The target is a MoaD family protein from unclassified Candidatus Bathyarchaeota.

Target sequence: MGEKDTLRVKVRYFTTLRELAGRAEEELVIKEGSTLADLIEEVASKYGKEAREYLYHRGKLERAYQAVYFLINGKNSKVLSGLKTRLRDGDVVAIIPPIGGGELEHGASSSPGKTAL

Starting nanobody, numbered sequentially along the chain: QVKLEESGGGLVQAGGSLRLSCAASGRTSSIVIVGWFRQTPGKERELVAAINLIIGNTHYADSVKGRFTISRDNAKSTVYLQMNSLKPEDTAVYYCAAFTWESPEIYWGPGTQVTVSS

Folding the sequences together gives this model.
Amino acid sequence: MGEKDTLRVKVRYFTTLRELAGRAEEELVIKEGSTLADLIEEVASKYGKEAREYLYHRGKLERAYQAVYFLINGKNSKVLSGLKTRLRDGDVVAIIPPIGGGELEHGASSSPGKTAL
Amino acid sequence: QVKLEESGGGLVQAGGSLRLSCAASGRTSSIVIVGWFRQTPGKERELVAAINLIIGNTHYADSVKGRFTISRDNAKSTVYLQMNSLKPEDTAVYYCAAFTWESPEIYWGPGTQVTVSS
């Protein structure tokens, strides 16, 4: 147990979750053997009630998973093992917003003038 | 590391049609969402249409539903906006934007002018 390592996973936030986290991305340290579900809980616990509501939609992770989806190194987690997908050191997890409900407009307003090239 | 370039803009009479193209280059496999936005002078950019390239669903602003269609050609790394039944109020600079999983940055094209005359 004392020789068990932790994993370093980069998490990327967009739109609402980016605003709630106050950052576009970060590296999280989690226990070896952790799954995508464990990572989502880590993020939800870190950023408070609004982040939890966004990720879990009324306390049900499965429903949130359907509205907000997760890429692990660019692959849709649904074509892996879904929420049970085991994470590896150096993984990049992107939390992708829904395309409706004002989410894309929210993200666009944060950088429209600086990236117009 | 994604570069976008819009084309297909121009001058068209009311009731006419145009098709805009958003050609992507660079790390195009990192793109997960493409959106079309438009902006008139003195106003904020507004979303017109979006497509999720992973699951294939689409979204449209109420002002364009039934008139505009977003689509894609994955072989050409290109997203299209078919604009039918154009109105003078559709006059704007149209931008495509890409959301990628590799970067939290939004990638924007330089924009293409669409002018609809009455």
């Amino acid at each position: 147990m004392g020789e068990k390592d932790t994993l370093r996973v980069k998490v990327r936030y967009f739109t609402t979750l980016r605003e709630l986290a106050g950052r576009a991305e970060e590296e999280l340290v989690i226990k070896e053997g952790s799954t995508l579900a464990d990572l989502i809980e880590e993020v939800a616990s870190k950023y408070g009630k609004e982040a939890r509501e966004y990720l879990y939609h009324r306390g049900k992770l499965e429903r949130a998973y359907q509205a907000v989806y997760f890429l692990i190194n660019g692959k849709n987690s649904k074509v892996l093992s879904g929420l049970k997908t085991r994470l590896r050191d150096g993984d990049v997890v992107a939390i992708i917003p829904p395309i409706g409900g004002g989410e894309l407009e929210h993200g666009a307003s944060s950088s429209p003038g600086k990236t117009a090239l | 590391q994604v570069k976008l370039e819009e084309s297909g803009g121009g001058l068209v009479q009311a009731g006419g049609s145009l098709r805009l193209s958003c050609a992507a280059s660079g790390r195009t496999s990192s793109i997960v969402i493409v959106g079309w936005f438009r902006q008139t002078p003195g106003k904020e950019r507004e979303l017109v249409a979006a497509i999720n390239l992973i699951i294939g669903n689409t979204h449209y602003a109420d002002s364009v539903k039934g008139r505009f269609t977003i689509s894609r050609d994955n072989a050409k790394s290109t997203v299209y906006l078919q604009m039918n039944s154009l109105k003078p109020e559709d006059t704007a600079v149209y931008y495509c934007a890409a959301f990628t999983w590799e970067s939290p940055e939004i990638y924007w094209g330089p924009g293409t002018q669409v002018t609809v005359s009455s």

All structures and binding effects described here are predicted by computation, and none has been measured in the laboratory.

## Ile33→Leu

The mutant Ile33→Leu, in CDR1, is predicted to bind much more weakly than the starting design. The original isoleucine rests against target Ile99 and Leu104, whereas with leucine no reliable binding arrangement emerges. The isomers are equally large and similarly hydrophobic, so the position of the branch probably matters. The starting design remains the incumbent, the best design so far, on which each mutant is built.

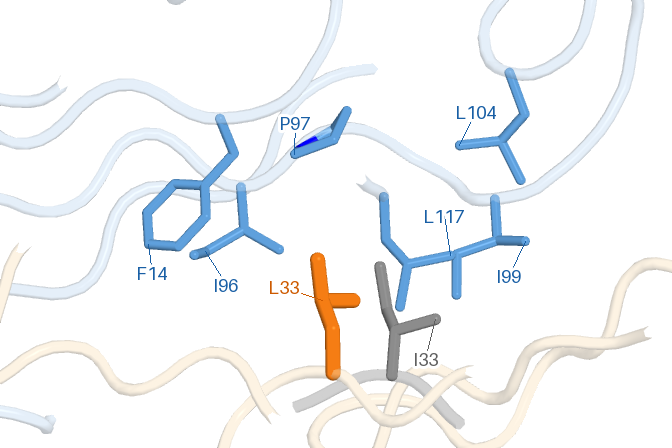
Ile33→Leu near target Ile96, Pro97, Ile99 and Leu104, with the old side chain gray, the new one orange and target residues blue. These views use one predicted model apiece and draw its polar contacts as dashes; only those that persist from model to model count as bonds in the text.

## Ile106→Thr

Ile106→Thr, in CDR3, is predicted to bind worse. Isoleucine lies against Gly107 in a target helix, while threonine only grazes target Arg18. Glycine leaves the helix backbone exposed, and a smaller, more polar side chain presumably covers it less well. Isoleucine stays.

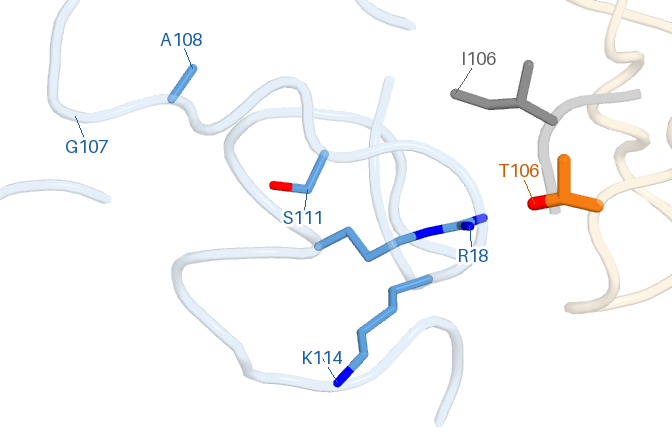
Ile106→Thr with target Arg18, Gly107 and Ala108.

## Phe99→Leu

Phe99→Leu, also in CDR3, is predicted to be advantageous. Phenylalanine touches target Leu104, but leucine settles against target Phe14 and Pro97 instead. A flexible aliphatic side chain may fit these loop residues better than a flat, rigid ring. This mutant becomes the incumbent.

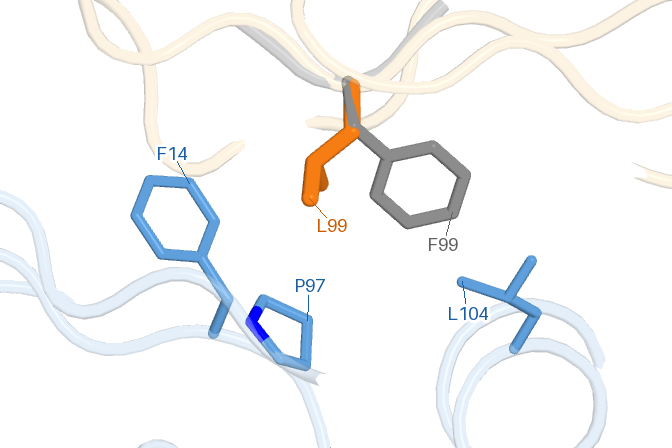
Phe99→Leu with target Phe14, Pro97 and Leu104.

## Thr100→Ser

With Thr100→Ser in CDR3, the nanobody is predicted to bind more tightly. Both residues merely brush target Phe14, but binder Ile33 gains contact with target Pro97. The benefit therefore seems indirect: removing a methyl group may let the neighboring loops sit closer to the target. Ser100 is carried forward alongside Leu99.

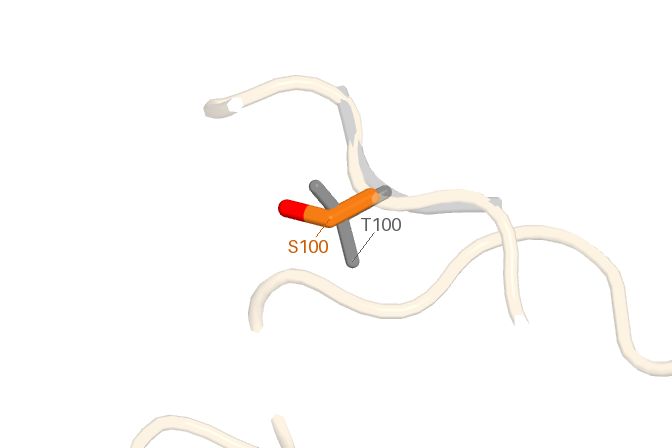
Thr100→Ser, with no target residue close enough to be drawn.

## Glu102→Asp

Shortening a CDR3 side chain by Glu102→Asp is predicted to be damaging. The charge is preserved, as is the backbone hydrogen bond to target Arg12, so the contacts do not explain the loss. The incumbent keeps glutamate.

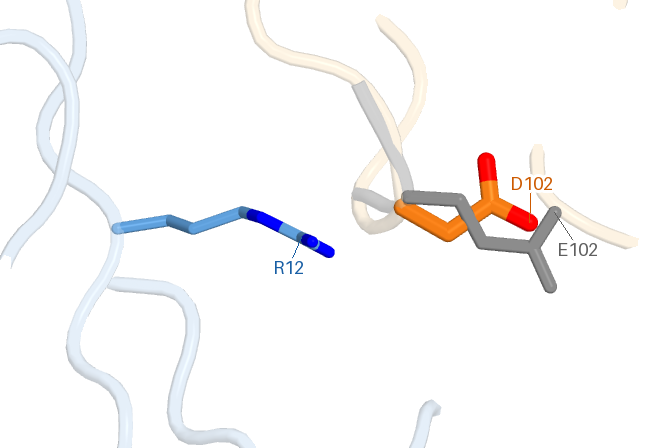
Glu102→Asp beside target Arg12.

## Ser103→Asp

Ser103→Asp, at the next CDR3 position, is predicted to be tolerated, with no clear gain. Serine skims target Arg12 and Phe14, and aspartate skims only Phe14. Elsewhere, binder Trp101 reaches target Ala94, while binder Glu102 loses its backbone hydrogen bond to Arg12. These shifts may offset each other, and the change is not adopted.

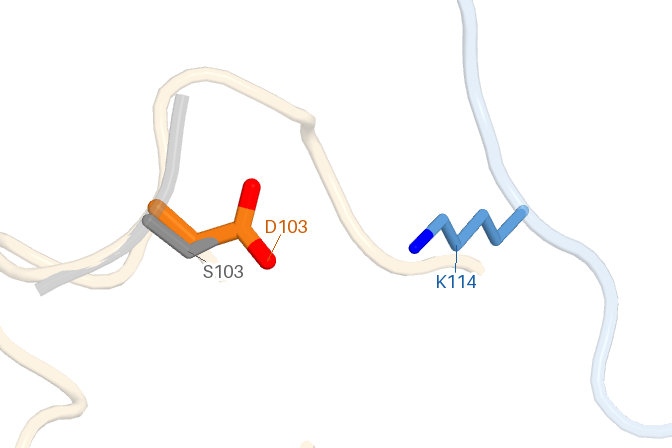
Ser103→Asp with target Lys114.

## Val32→Ile

The CDR1 mutant Val32→Ile is predicted to bind far worse. Either residue meets Ile96 on a target strand, but in the mutant binder Ile33 parts from target Pro97, and binder Asn57 from target Ile99. The extra carbon may act as a wedge, holding nearby residues off the surface. Valine is retained.

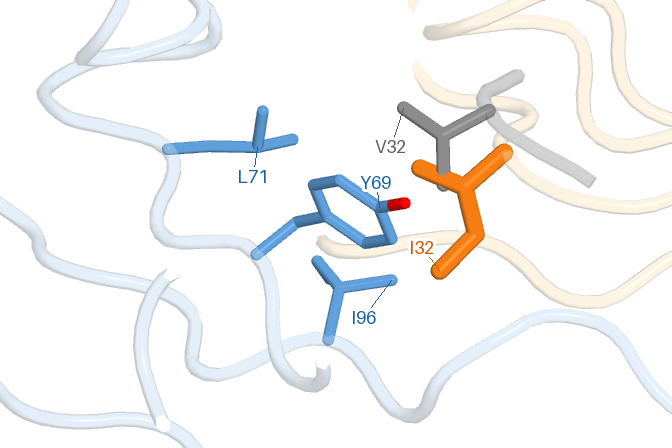
Val32→Ile with target Tyr69, Leu71 and Ile96.

## Ile51→Leu

Ile51→Leu, in CDR2, is predicted to leave binding about the same. Isoleucine has only a glancing contact with target Ile99, and leucine has no consistent partner. Binder Ile33 also loses target Pro97, so that contact alone is evidently not decisive. The incumbent stands.

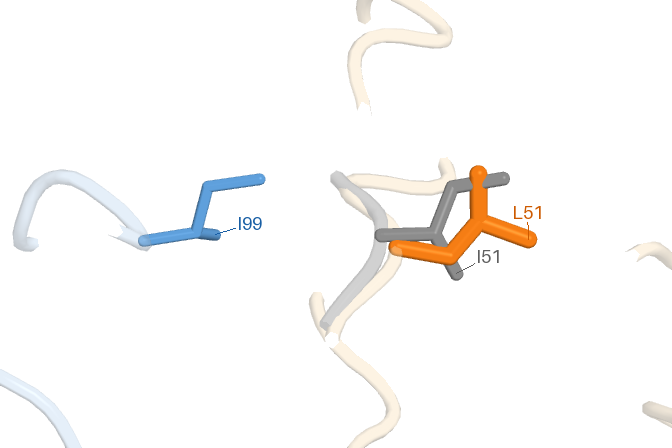
Ile51→Leu near target Ile99.

## Ile33→Leu with Leu99 and Ser100

Made on the present incumbent, Ile33→Leu is predicted to bind more weakly. Isoleucine here spans target Ile96, Pro97, Ile99 and Leu104; leucine keeps the others but misses Leu104. Binder Asn57 also loses target Ile99, although Trp101 gains target Ala94. Both backgrounds suggest that isoleucine, branched next to the backbone, better matches this hydrophobic patch, and it stays.

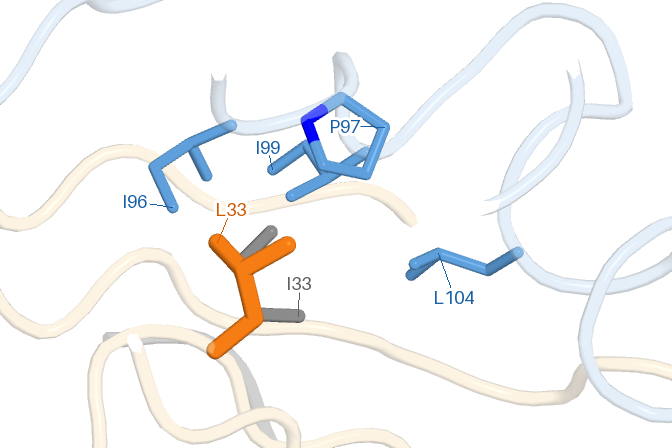
Ile33→Leu with target Ile96, Pro97, Ile99 and Leu104.

## Leu99→Val

The mutant Leu99→Val is predicted to bind worse. The shorter side chain still touches target Phe14 but no longer reaches Pro97. New contacts of binder Val32 with target Leu71, and of binder Pro104 with target Glu25, apparently fail to compensate. Leucine is kept, probably because its length bridges Phe14 and Pro97.

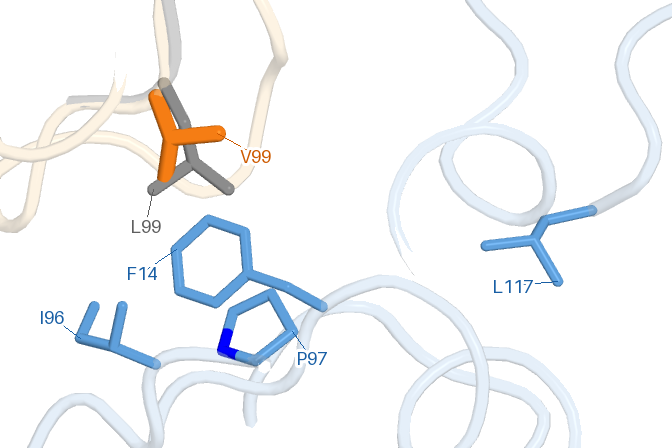
Leu99→Val with target Phe14, Ile96 and Pro97.

## Pro104→Lys

Pro104→Lys, in CDR3, is predicted to be damaging. Lysine preserves the backbone hydrogen bond to target Arg18, lies along target Ala24 and Glu25, and forms a salt bridge with Glu25. The added contacts do not account for the result. Exposed salt bridges often contribute little because water competes for the charges, and losing proline's restraint on the loop may cost more. Proline remains.

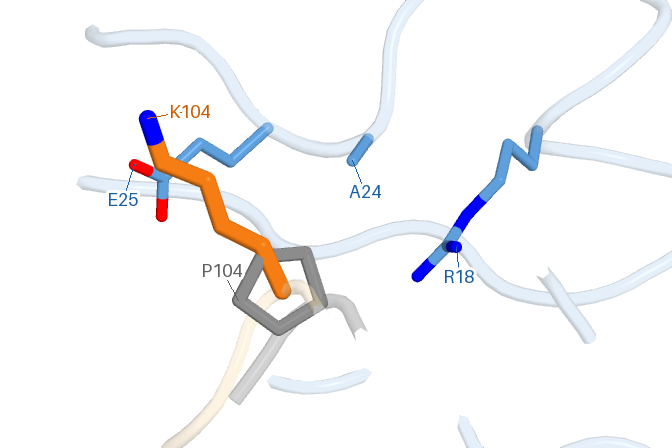
Pro104→Lys with target Arg18, Ala24 and Glu25.

## Ile51→Thr

The CDR2 change Ile51→Thr is predicted to be tolerated, without improving on the incumbent. Like isoleucine, threonine only grazes target Ile99. A salt bridge appears between binder Glu105 and target Arg18 but brings no evident benefit. Position 51 seems peripheral to recognition, and isoleucine is left in place.

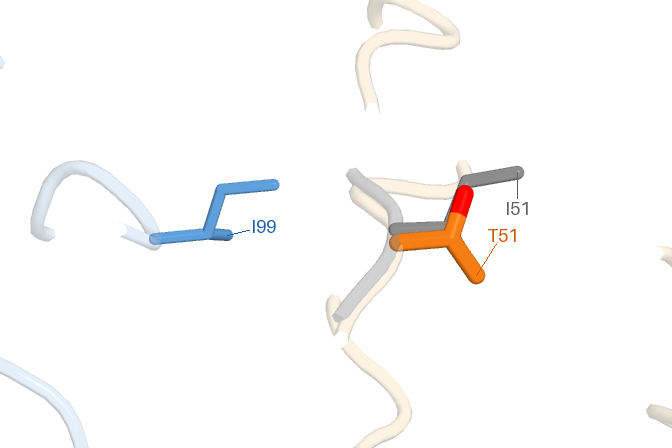
Ile51→Thr near target Ile99.

## Ser100→Lys

Ser100→Lys is predicted to make the nanobody bind more weakly. Lysine, like serine, hardly engages target Phe14, and binder Trp101 gains target Ala94, so the contacts offer no clear cause. Since serine is favored over both threonine and lysine, this part of CDR3 may prefer a small side chain. Ser100 stays.

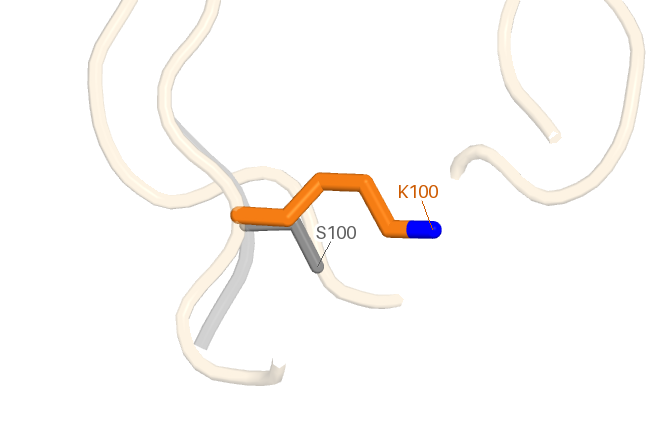
Ser100→Lys, with no target residue near enough to be shown.

## Pro104→Gly

The mutant Pro104→Gly is predicted to bind worse. The backbone hydrogen bond to target Arg18 survives, while binder Trp101 gains target Ala94 and Ile33 loses target Pro97. Glycine and lysine differ greatly, but neither has a ring that restrains the backbone. Proline, which is retained, plausibly helps to hold CDR3 in its bound shape.

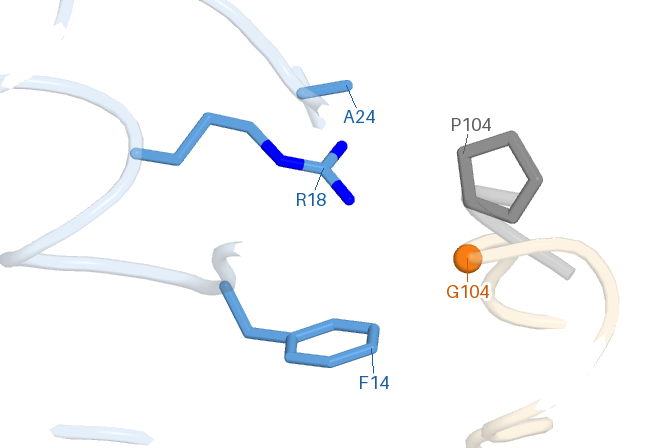
Pro104→Gly with target Phe14, Arg18 and Ala24.

## Ile106→Trp

Ile106→Trp is predicted to bind about as well as the incumbent. Isoleucine, which in this background lies against Ala116 and Leu117 at the target's C terminus, gives way to an indole resting on the helical target residues Leu104 and Ala108. Binder Glu105 gains its salt bridge to target Arg18, and Glu102 loses its backbone hydrogen bond to target Arg12. The exchange appears even, and the change is set aside.

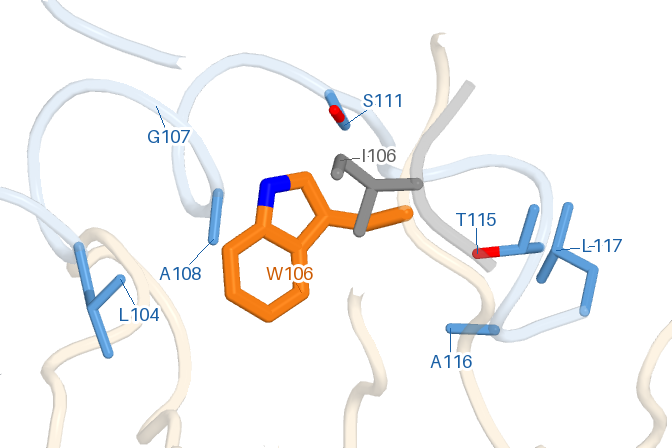
Ile106→Trp with target Leu104, Ala108, Ala116 and Leu117.

## Asn52→Asp

Asn52→Asp, in CDR2, is predicted to be neutral for binding. Both side chains lie against target Tyr69 and hydrogen-bond to it, as expected if a shared oxygen accepts the bond from the tyrosine hydroxyl. Binder Asn57 trades its contact with target Ile99 for a hydrogen bond to Tyr69, and binder Ile33 loses target Pro97. Asparagine is kept.

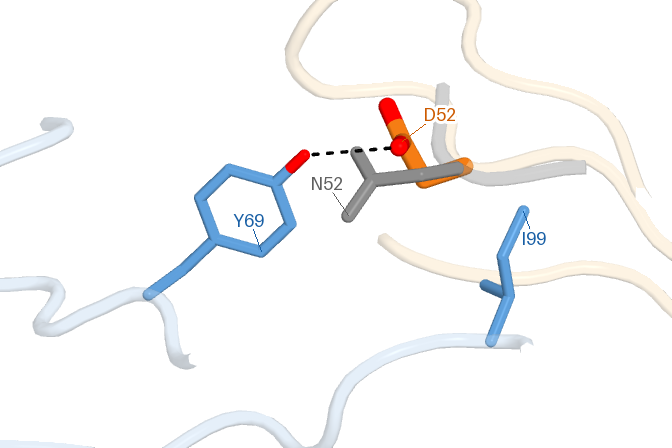
Asn52→Asp with target Tyr69 and Ile99.

## Ile106→Phe

With Ile106→Phe, the nanobody is predicted to bind better. Where isoleucine meets target Ala116 and Leu117, the phenyl ring covers Leu104, Gly107 and Ala108 on the target helix and also reaches target Thr15. Binder Trp101 gains target Ala94, Glu105 pairs with target Arg18, and Glu102 loses its backbone bond to target Arg12.

The last two shifts also accompany tryptophan, which points toward the fit of the ring as the difference. Glycine and alanine offer a flat surface that phenylalanine may cover better than either small, polar threonine or bulky tryptophan. This mutant is the new incumbent.

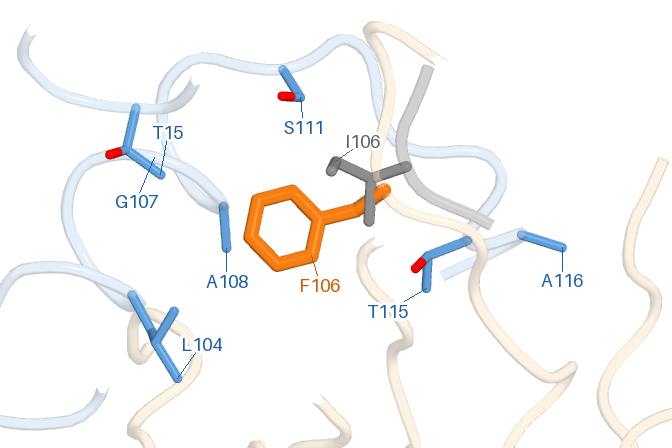
Ile106→Phe with target Thr15, Leu104, Gly107 and Ala108.

## Leu99→Ala

Leu99→Ala is predicted to be severely damaging. Alanine retains target Phe14 but loses Pro97, and the nanobody shifts on the target. Binder Val32 and Ile33 move onto Phe14, and Ile33 exchanges target Leu104 for Leu117. In the framework, Phe37 loses target Ala108 and Leu47 loses target Leu104. Leucine stays: it seems to fill a space that valine and alanine leave partly empty and phenylalanine fits less well.

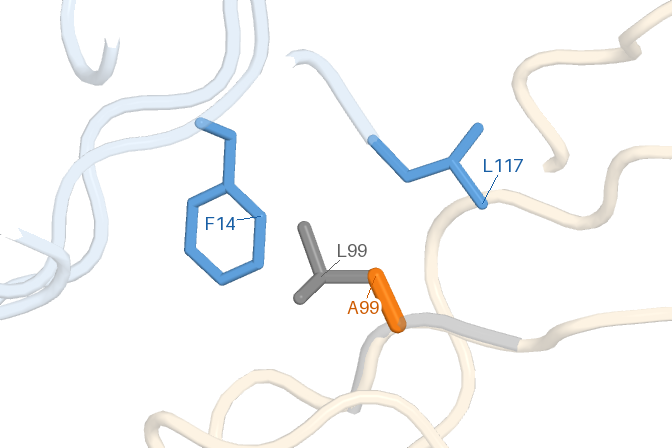
Leu99→Ala with target Phe14 and Leu117, the old binder laid onto the new pose.

## Glu102→Val

The mutant Glu102→Val is predicted to bind much as the incumbent does. In this background glutamate only brushes target Arg12, and valine does likewise. A negative charge thus seems unnecessary here, which leaves the earlier cost of aspartate unexplained. Glutamate is retained.

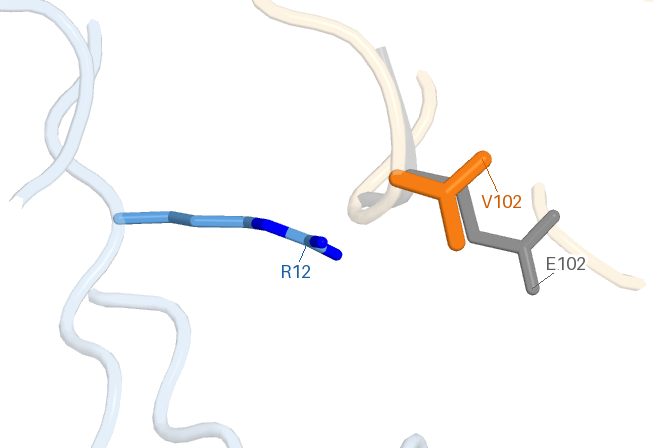
Glu102→Val beside target Arg12.

## What the target favors

The best design combines Phe99→Leu, Thr100→Ser and Ile106→Phe. It is predicted to bind far better than the starting nanobody, and its interface is modelled with confidence.

Final sequence: QVKLEESGGGLVQAGGSLRLSCAASGRTSSIVIVGWFRQTPGKERELVAAINLIIGNTHYADSVKGRFTISRDNAKSTVYLQMNSLKPEDTAVYYCAALSWESPEFYWGPGTQVTVSS

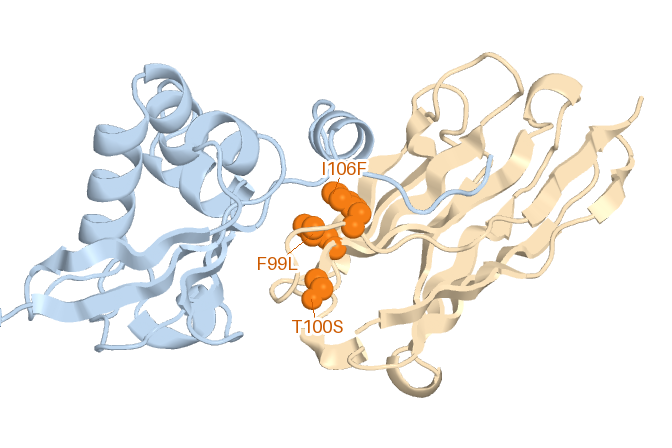
The final complex, with the target pale blue, the binder pale orange and the side chains that differ from the start as orange spheres.

The predictions favor a largely hydrophobic interface with closely matched shapes. In CDR1, they call for valine at 32 against target Ile96, and isoleucine at 33 against target Pro97, Ile99 and Leu104. In CDR3, they favor leucine at 99 to bridge target Phe14 and Pro97, a small serine at 100, proline at 104, and phenylalanine at 106 over target Thr15 and the helix from Leu104 to Ala108.

Other parts of the modelled interface are not varied, so their preferences are untested. Binder Trp101 lies among target Leu71, Asn73, Gly74, Val92 and Ala94, and framework Phe37, Leu47 and Trp108 line the target helix. In CDR2, Ile54 meets target Asn76, Ile55 meets target Tyr69, and His59 meets target Ile99 and Gly100.

Binder positions 51, 52 and 103 tolerate the changes tried, and 102 accepts valine but not aspartate. The predictions argue against enlarging Val32, moving the branch of Ile33, shortening Leu99, placing lysine at 100 or threonine at 106, and giving up Pro104, even for a new salt bridge.